Changing a minibinder against a CIA30 domain protein

A phenylalanine in a surface loop was the most distinctive residue of this site, with leucines, a tryptophan and several basic side chains nearby. The target was an NADH:ubiquinone oxidoreductase intermediate-associated protein 30 (CIA30) domain-containing protein from Alphaproteobacteria, and the binder was a 74-residue, three-helix minibinder. All the structures and binding outcomes here were computed, and none was measured.

Target sequence: MAIYFRSSYGWDSSGKVEFFNENNNLYARLTGNVSTENKGGFIQIRRKLEKSSLKGTKFIEITAKGNNQNYFIHLRTSGTLLPWQYYQISFKVVNDFKIFKLPINEFKRSSVFLSKQINPENITSVGVVAFGRDHSADIYIKEINFID

Starting binder: DLEEELKEEFQELDKEVEQYEDIEENPEFQKLLAEFKKKYRKAKKKGDLEEMLKVLKEFKKKVKKLLEKLKKQQ

Structure prediction before any mutation:
């Protein structure tokens, strides 16, 4: 299934997203410089999800490669009431495409004011994020799948 | 800007709360959290930005009071 992403950047970070269609596979390349100055510190691609579309989902599976850096999946839910709240898990890309099967129950909340457990029915968006330190982002994302 | 200041204040509050091991099981904390979620959702549904801000400030104030109380019990 093709996934469409929208990019966004924090203050003083810069980035570029390019989309490719090869053999009926849509994939993206996210590049740029992450800067933590002025509390900007992120570059992301994010997709909004239809209500309850992830009912029964246990894993988020991402196929990606890149520059040997750590990246994050961010989830927002109906319970992430504040704009700076999310749930996240990290994964480290390498120079070859790898499949990362990321259990939803291992995502960590960004705040003690969020529930520790995620109810998949309540997930409202998924993002692939470079943030947290000054570094260069270069990640290719082939697909993101939701697995029961 | 006000939104950024609130973000920073809440991130610092989050760190303070994390210092207390059993905070998740504290009934007063759970009551404050439930009250906050209910009021904030109600204000957001109405699009009432002034009430949303008021609810955020009240929640922060009440959590800080709870932390002061817990600190004195040690």
């Amino acid at each position: 299934m093709a996934i469409y992403f929208r990019s966004s950047y924090g203050w003083d970070s810069s980035g570029k997203v390019e989309f490719f269609n090869e053999n009926n596979n849509l994939y993206a390349r996210l590049t740029g410089n992450v800067s933590t100055e002025n509390k900007g510190g992120f570059i992301q691609i994010r997709r909004k999800l239809e209500k309850s579309s992830l009912k029964g989902t246990k894993f988020i599976e991402i196929t990606a490669k890149g520059n040997n850096q750590n990246y994050f999946i961010h989830l927002r839910t109906s319970g992430t009431l504040l704009p700076w709240q999310y749930y996240q898990i990290s994964f480290k890309v390498v120079n070859d495409f790898k499949i990362f099967k990321l259990p939803i129950n291992e995502f960590k909340r960004s705040s003690v004011f969020l529930s520790k457990q995620i109810n998949p029915e309540n997930i409202t968006s998924v993002g692939v994020v470079a943030f947290g330190r000054d570094h260069s982002a270069d990640i290719y994302i082939k697909e993101i799948n939701f697995i029961d | 800007d006000l939104e950024e200041e609130l973000k920073e204040e809440f991130q610092e509050l989050d760190k303070e709360v994390e210092q207390y091991e059993d905070i998740e099981e504290n009934p007063e904390f759970q009551k404050l959290l439930a009250e906050f979620k209910k009021k904030y959702r109600k204000a957001k549904k109405k699009g009432d930005l002034e009430e949303m801000l008021k609810v955020l400030k009240e929640f922060k104030k009440k959590v800080k009071k709870l932390l002061e109380k817990l600190k004195k019990q040690q």

That phenylalanine was F113, in the target loop running from R109 to K116. A second loop presented L81, L82 and W84, and a third held K39. Each design put several swaps into the template, meaning the best binder so far, and was compared with it. Swaps always refer to the binder.

The first design combined L13Y, Y40S and F59A. L13 in helix 1 and F59 in helix 3 had touched target F113, while Y40 in helix 2 lay against target L81 and L82. The prediction was a much worse binder, with no reliable placement on the target. Losing aromatic rings from both hydrophobic patches probably removed too much buried surface.

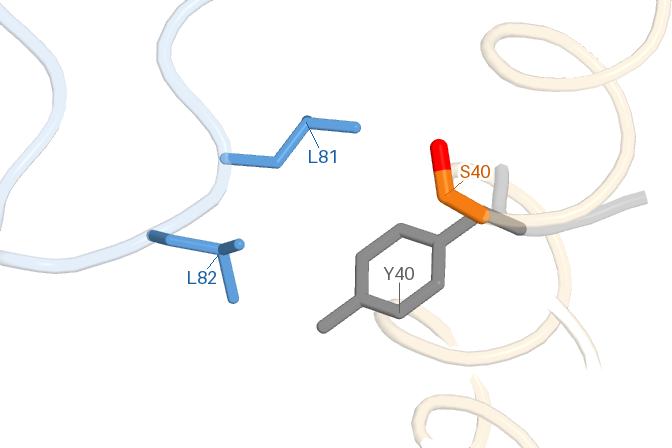
Y40S beside target L81 and L82, with the old side chain in gray, the new one in orange and target residues in blue. Throughout, dashed lines are the polar contacts of just the one model drawn; the discussion ignores those that don't recur across predictions.

K37Y, Y40F and R41F changed the helix 2 residues that met target L81. Grafting them onto the template greatly loosened its predicted grip, and no dependable complex emerged. Lysine and arginine can lay flexible stems against a leucine while keeping their charges in water, which rigid rings may have been unable to imitate.

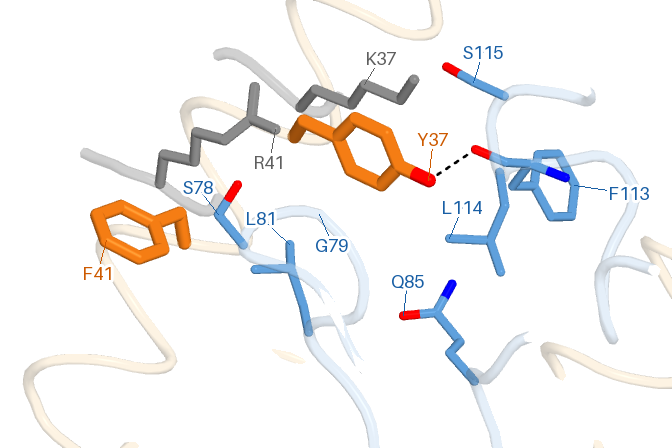
K37Y and R41F near target G79, L81 and Q85.

Next came D14T, E25K and L56I. D14 in helix 1 had touched target F113 and hydrogen-bonded to S111 and the V112 backbone, L56 met target L82, and loop residue E25 had no lasting contact. This variant was predicted to be about as able to bind as the template, which stayed. T14 only rested against S111, I56 kept L82, and binder F10 reached F113, perhaps offsetting the lost hydrogen bonds.

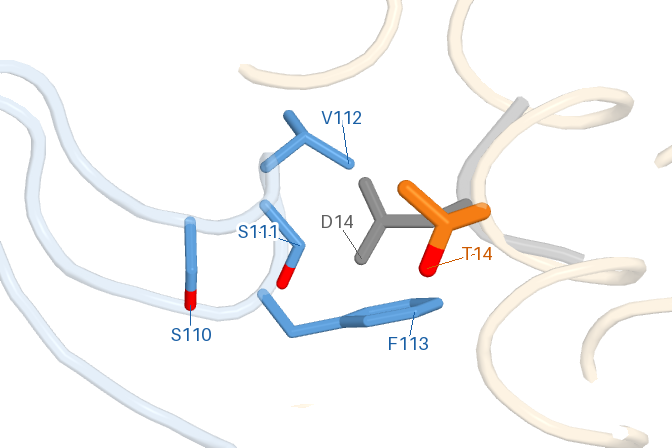
D14T beside target S111, V112 and F113.

E4F, L13K and R41M replaced residues touching target K39, F113 and L81, respectively. Given these swaps, the binder was expected to bind far worse, and its position became uncertain. A charged lysine against the F113 ring was a plausible cause, though it was not tested alone.

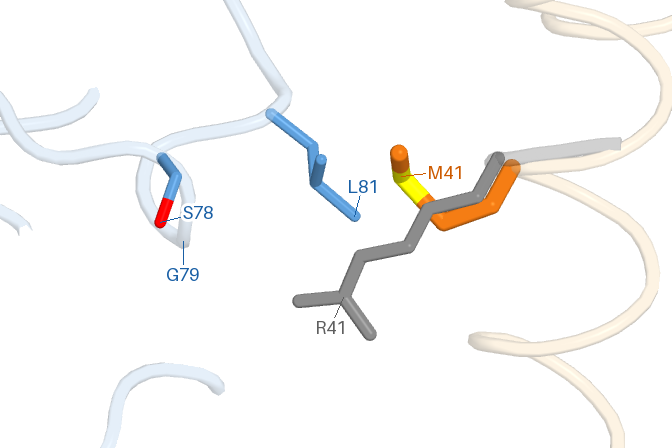
R41M, laid onto the earlier design's pose, near target S78, G79 and L81.

E3R, V17Q and E18N all fell in helix 1. E3 had grazed target P83 and W84, V17 touched V112 and F113, and E18 touched V112. Modelled binding was much weaker than the template's. With no trustworthy structure to inspect, I could only suspect that glutamine was too long for the space at 17.

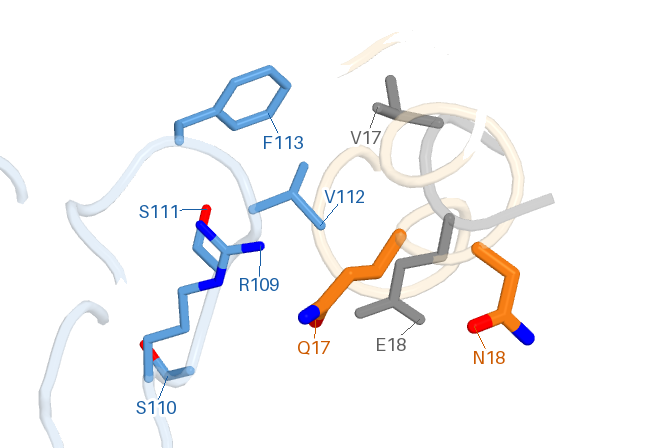
V17Q and E18N, laid onto the earlier design's pose, beside target V112 and F113.

K7E, E18R and E24R each reversed a charge. K7 had lain against target W84, E18 against V112, and loop residue E24 touched K116 and formed a salt bridge with R109. Predicted binding suffered. E7 still met W84, R18 hydrogen-bonded to the target's S110 backbone, and R24 to the backbone of V112, F113 and L114. However, R24 sat close to R109, and trading attraction for repulsion probably outweighed those gains.

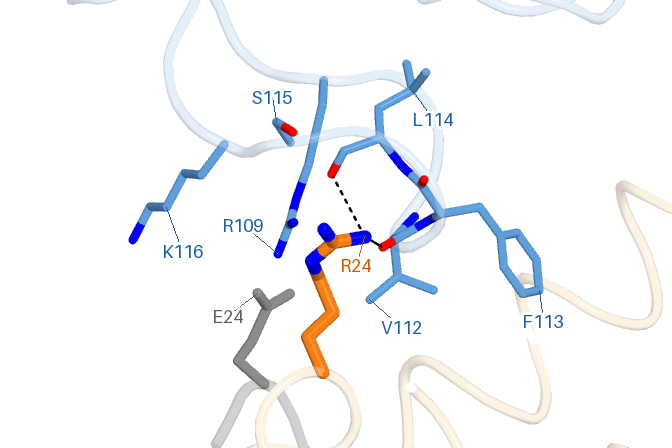
E24R near target R109, V112, F113 and L114.

K7M, E18A and E24D revisited the same positions, facing target W84, V112 and R109. The result was a far worse predicted binder that could not be placed with confidence. Methionine gave up the charge that lysine can offer a tryptophan ring, but the loss could not be assigned to one swap.

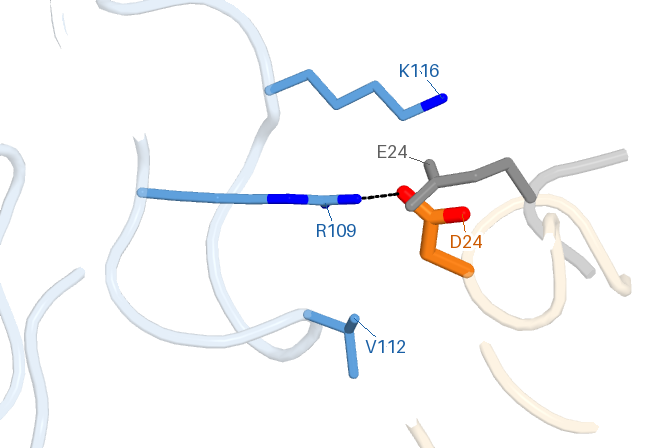
E24D near target R109, V112 and K116.

F10M, E24D and L33F altered contacts with target W84, R109 and F113, in that order. They sharply loosened the template's modelled grip and left no credible arrangement. A ring at 33 in helix 2 may have crowded F113, which already had several binder side chains around it.

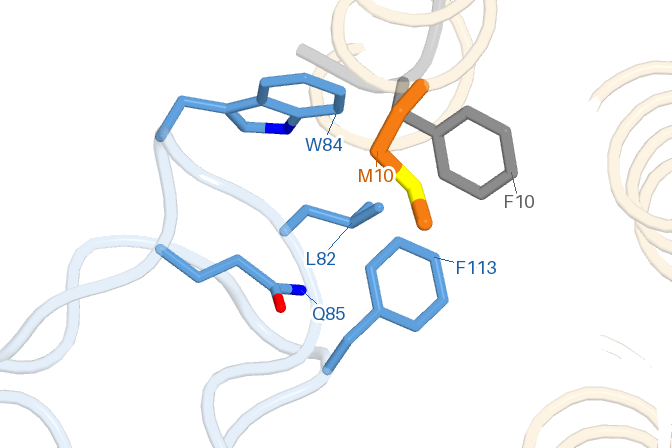
F10M near target L82, W84, Q85 and F113.

K7F, E24W and K37F put aromatics where charged residues had met target W84, R109 and L81. The variant was judged much less able to bind, and the prediction settled on no clear complex. Tryptophan could not preserve the salt bridge, and the added bulk may have obstructed the fit.

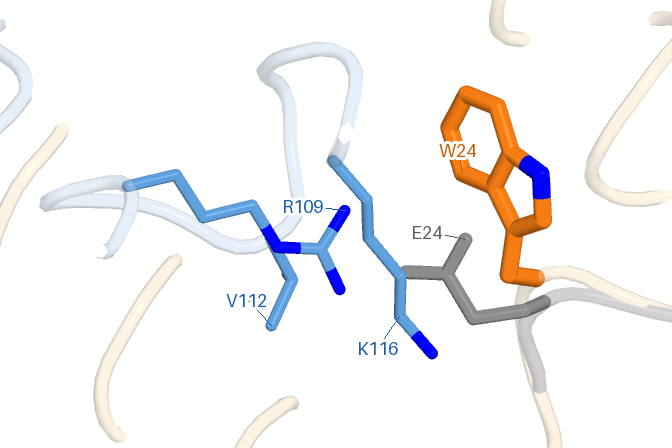
E24W, laid onto the earlier design's pose, near target R109, V112 and K116.

E3R returned with L13V and F29I. E3 had sat at the edge of target W84, while L13 and helix 2 residue F29 both touched F113. With these swaps the binder was expected to bind worse. R3 stayed peripheral and V13 kept its contact, but I29 hardly reached F113 and binder D14 lost it. Although binder F10 gained the ring, the smaller side chains probably enclosed it less well.

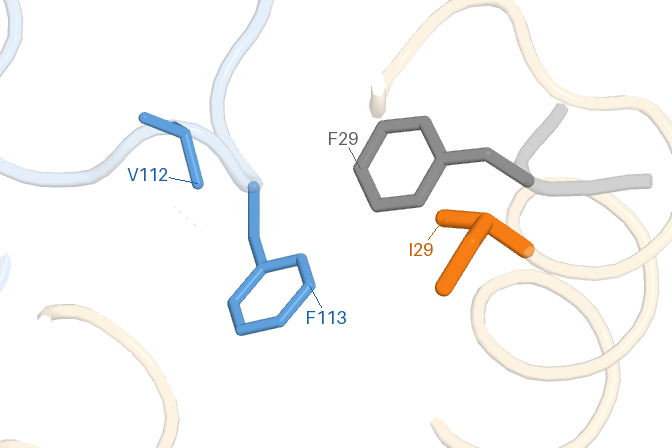
F29I beside target V112 and F113.

D14S, F29Y and R41F changed the hydrogen-bonding partner of target S111, a neighbor of F113 and a neighbor of L81. Computed binding was far weaker than the template's, with no convincing docked structure. Burying a tyrosine hydroxyl near F113 could have been costly, as could the ring at 41.

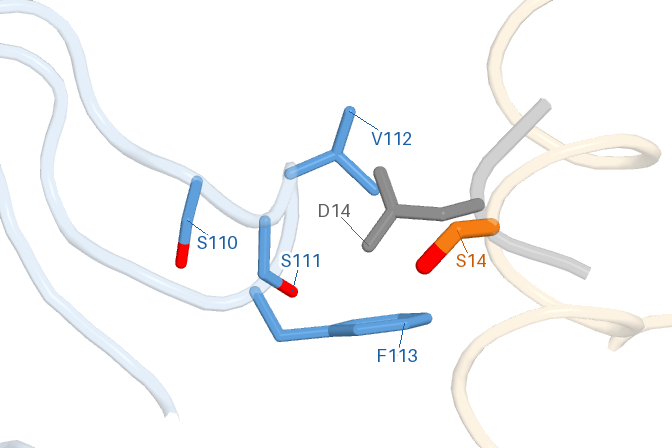
D14S beside target S111, V112 and F113.

D14N, V17S and L32I followed. D14 had hydrogen-bonded to target S111 and V112, V17 touched V112 and F113, and L32 in helix 2 made no steady contact. Predicted binding improved, and this design became the template. N14 rested against S111 and kept the V112 backbone hydrogen bond, S17 only brushed the loop, and I32 stayed off the target. A neutral amide may have been cheaper to bury than a carboxylate, though the contacts alone did not explain the gain.

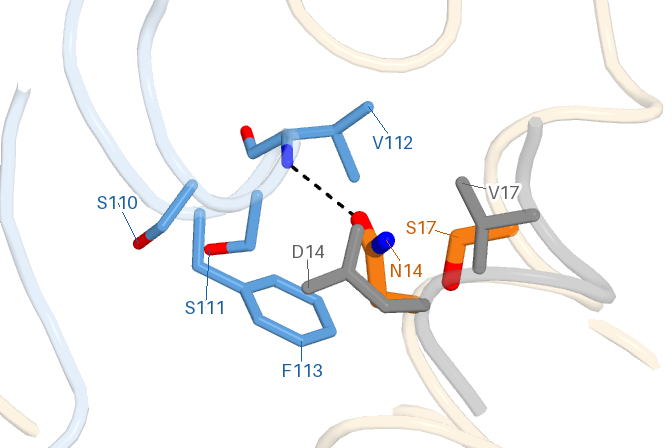
D14N and V17S beside target S111, V112 and F113.

On the new template, K7F, S17L and I23L changed the residue against target W84, the serine skimming V112 and F113, and a loop residue touching V112. This gave a much worse predicted binder without a secure binding position. Like the earlier glutamine, leucine may have been too large at 17, although K7F had also featured in a poor design.

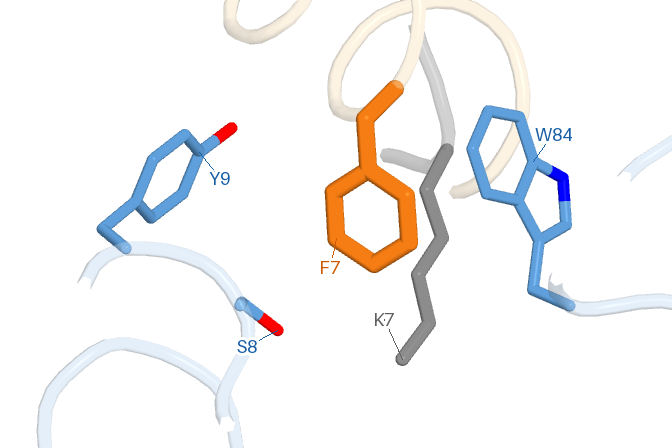
K7F near target S8, Y9 and W84.

E4L and E5M replaced helix 1 residues with no steady contact in this template, and N14F replaced the asparagine bonded to the target's V112 backbone. Together they greatly loosened the predicted grip. L4 and M5 remained off the target. F14 touched W84, S111 and F113 but could not make the hydrogen bond, while binder L13 lost F113 and F10 lost L82. The ring seemed to disturb the existing fit.

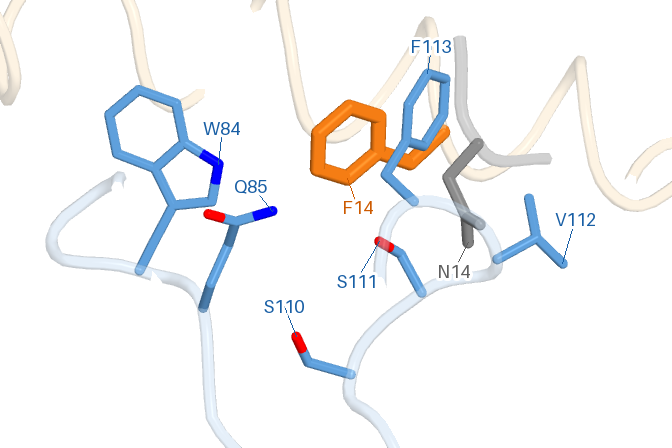
N14F among target W84, S111, V112 and F113.

E3M, N14S and Y40Q changed residues by target W84, S111 and the L81–L82 pair. The variant was thought less able to bind. M3 reached W84, and S14 kept the backbone hydrogen bond and touched F113. Q40, however, met only L81, and binder K37 lost that leucine, so thinner coverage of the leucine pair was a likely cause.

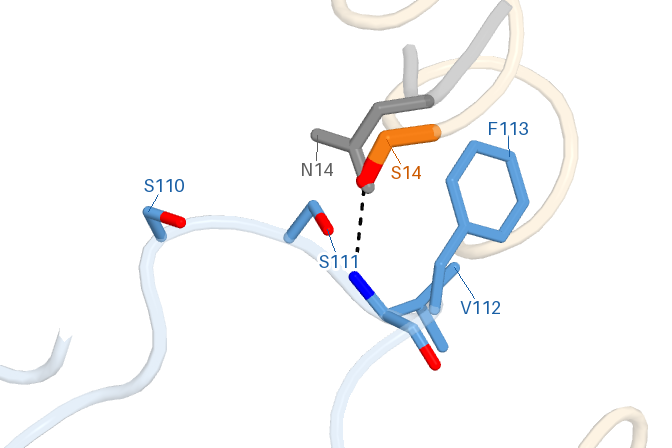
N14S beside target S111, V112 and F113.

E18A, E24D and E35D each shortened a glutamate. E18 now barely reached target V112, E24 paired with R109, and E35 in helix 2 made no steady contact. Given these, the binder was expected to bind better, and it became the template. A18 remained marginal, D24 kept the salt bridge, D35 stayed clear, and binder F29 gained V112. Shorter side chains may have let the target loop sit closer. E18A and E24D had appeared in poor designs earlier, so their effect apparently depended on the accompanying residues.

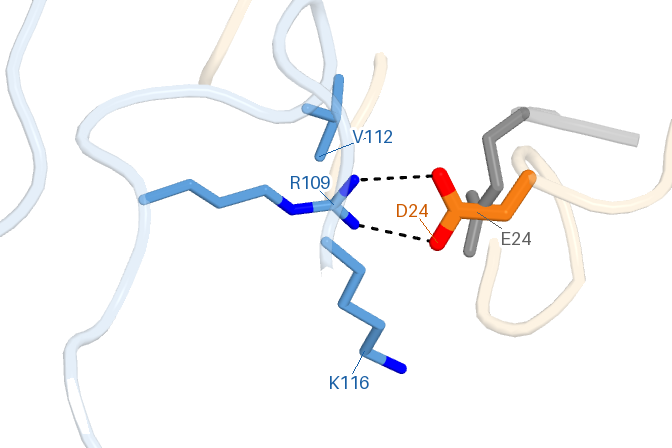
E24D with target R109, V112 and K116.

N14R, D24G and R41E replaced the partners of the target's V112 backbone, R109 and L81. Predicted binding was much weaker than the template's, and no reliable complex formed. Glycine removed the acid facing R109, while arginine brought bulk and positive charge to an already basic loop, and either could have hurt.

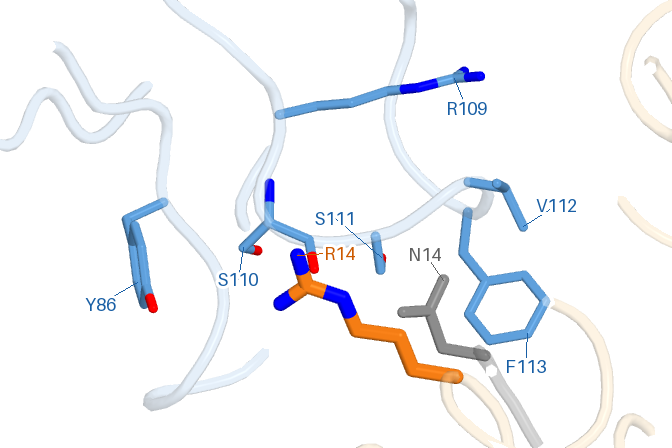
N14R, laid onto the earlier design's pose, near target R109, S111, V112 and F113.

E8M, F10I and N14Q all lay in helix 1. E8 had formed a salt bridge with target K39, F10 now spanned L82, W84, Q85 and F113, and N14 bonded to V112. Modelled binding suffered. M8 left the target, though binder E4 took over the salt bridge, and I10 kept only W84. Q14 hydrogen-bonded to S111 instead of V112, and binder L13 and S17 lost F113. The longer amide may have shifted the helix against the loop.

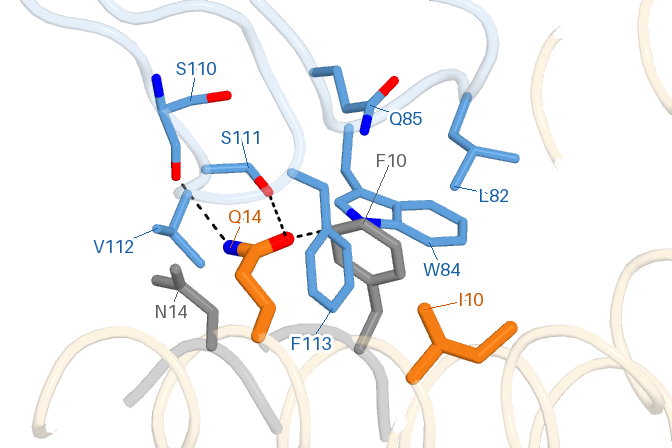
N14Q and F10I near target W84, S111, V112 and F113.

F10S, F29M and K44Q replaced that spanning ring, the ring against target V112 and F113, and a helix 2 lysine hydrogen-bonded to the L81 backbone. There was essentially no change in predicted binding, and the template stayed. S10 kept only W84, M29 kept F113, and Q44 just grazed L81. Binder F36 and V63 gained L82 and F113, respectively, so repacking may have compensated. This also argued against blaming the previous loss simply on removing F10.

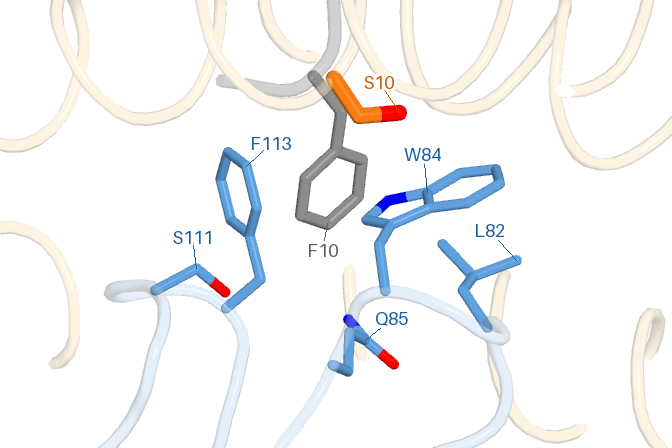
F10S near target L82, W84, Q85 and F113.

The best design overall carried D14N, V17S, E18A, E24D, L32I and E35D. It was predicted to bind far better than the starting binder, with a confidently modelled interface.

Final binder: DLEEELKEEFQELNKESAQYEDIDENPEFQKILADFKKKYRKAKKKGDLEEMLKVLKEFKKKVKKLLEKLKKQQ

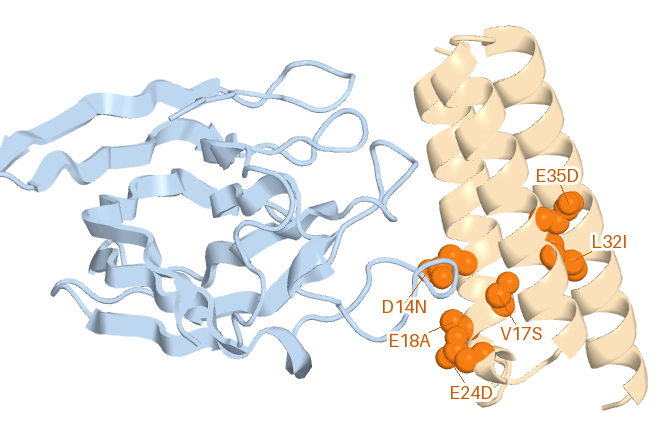
The final complex, with the target in pale blue, the binder in pale orange and side chains that differ from the start as orange spheres.

The predictions favored a hydrophobic enclosure for target F113, built from binder F10, L13, F29, L33 and F59, although serine at 10 and methionine at 29 were tolerated together. Beside it they favored a compact polar residue at 14, with asparagine bonding to the V112 backbone, and small residues at 17 and 18. The target's leucine pair was best covered by binder Y40 and L56 and the stems of K37 and R41, with K44 reaching the L81 backbone. Target W84 lay against binder L6, K7 and F10, and acids at 24 and 8 matched target R109 and K39.

The predictions disfavored designs with bulky residues at 14 or 17, no acid at 24, or aromatics in place of K7, K37 or R41. Because swaps always came in groups, these preferences were inferences about combinations, and no single swap was shown to be responsible.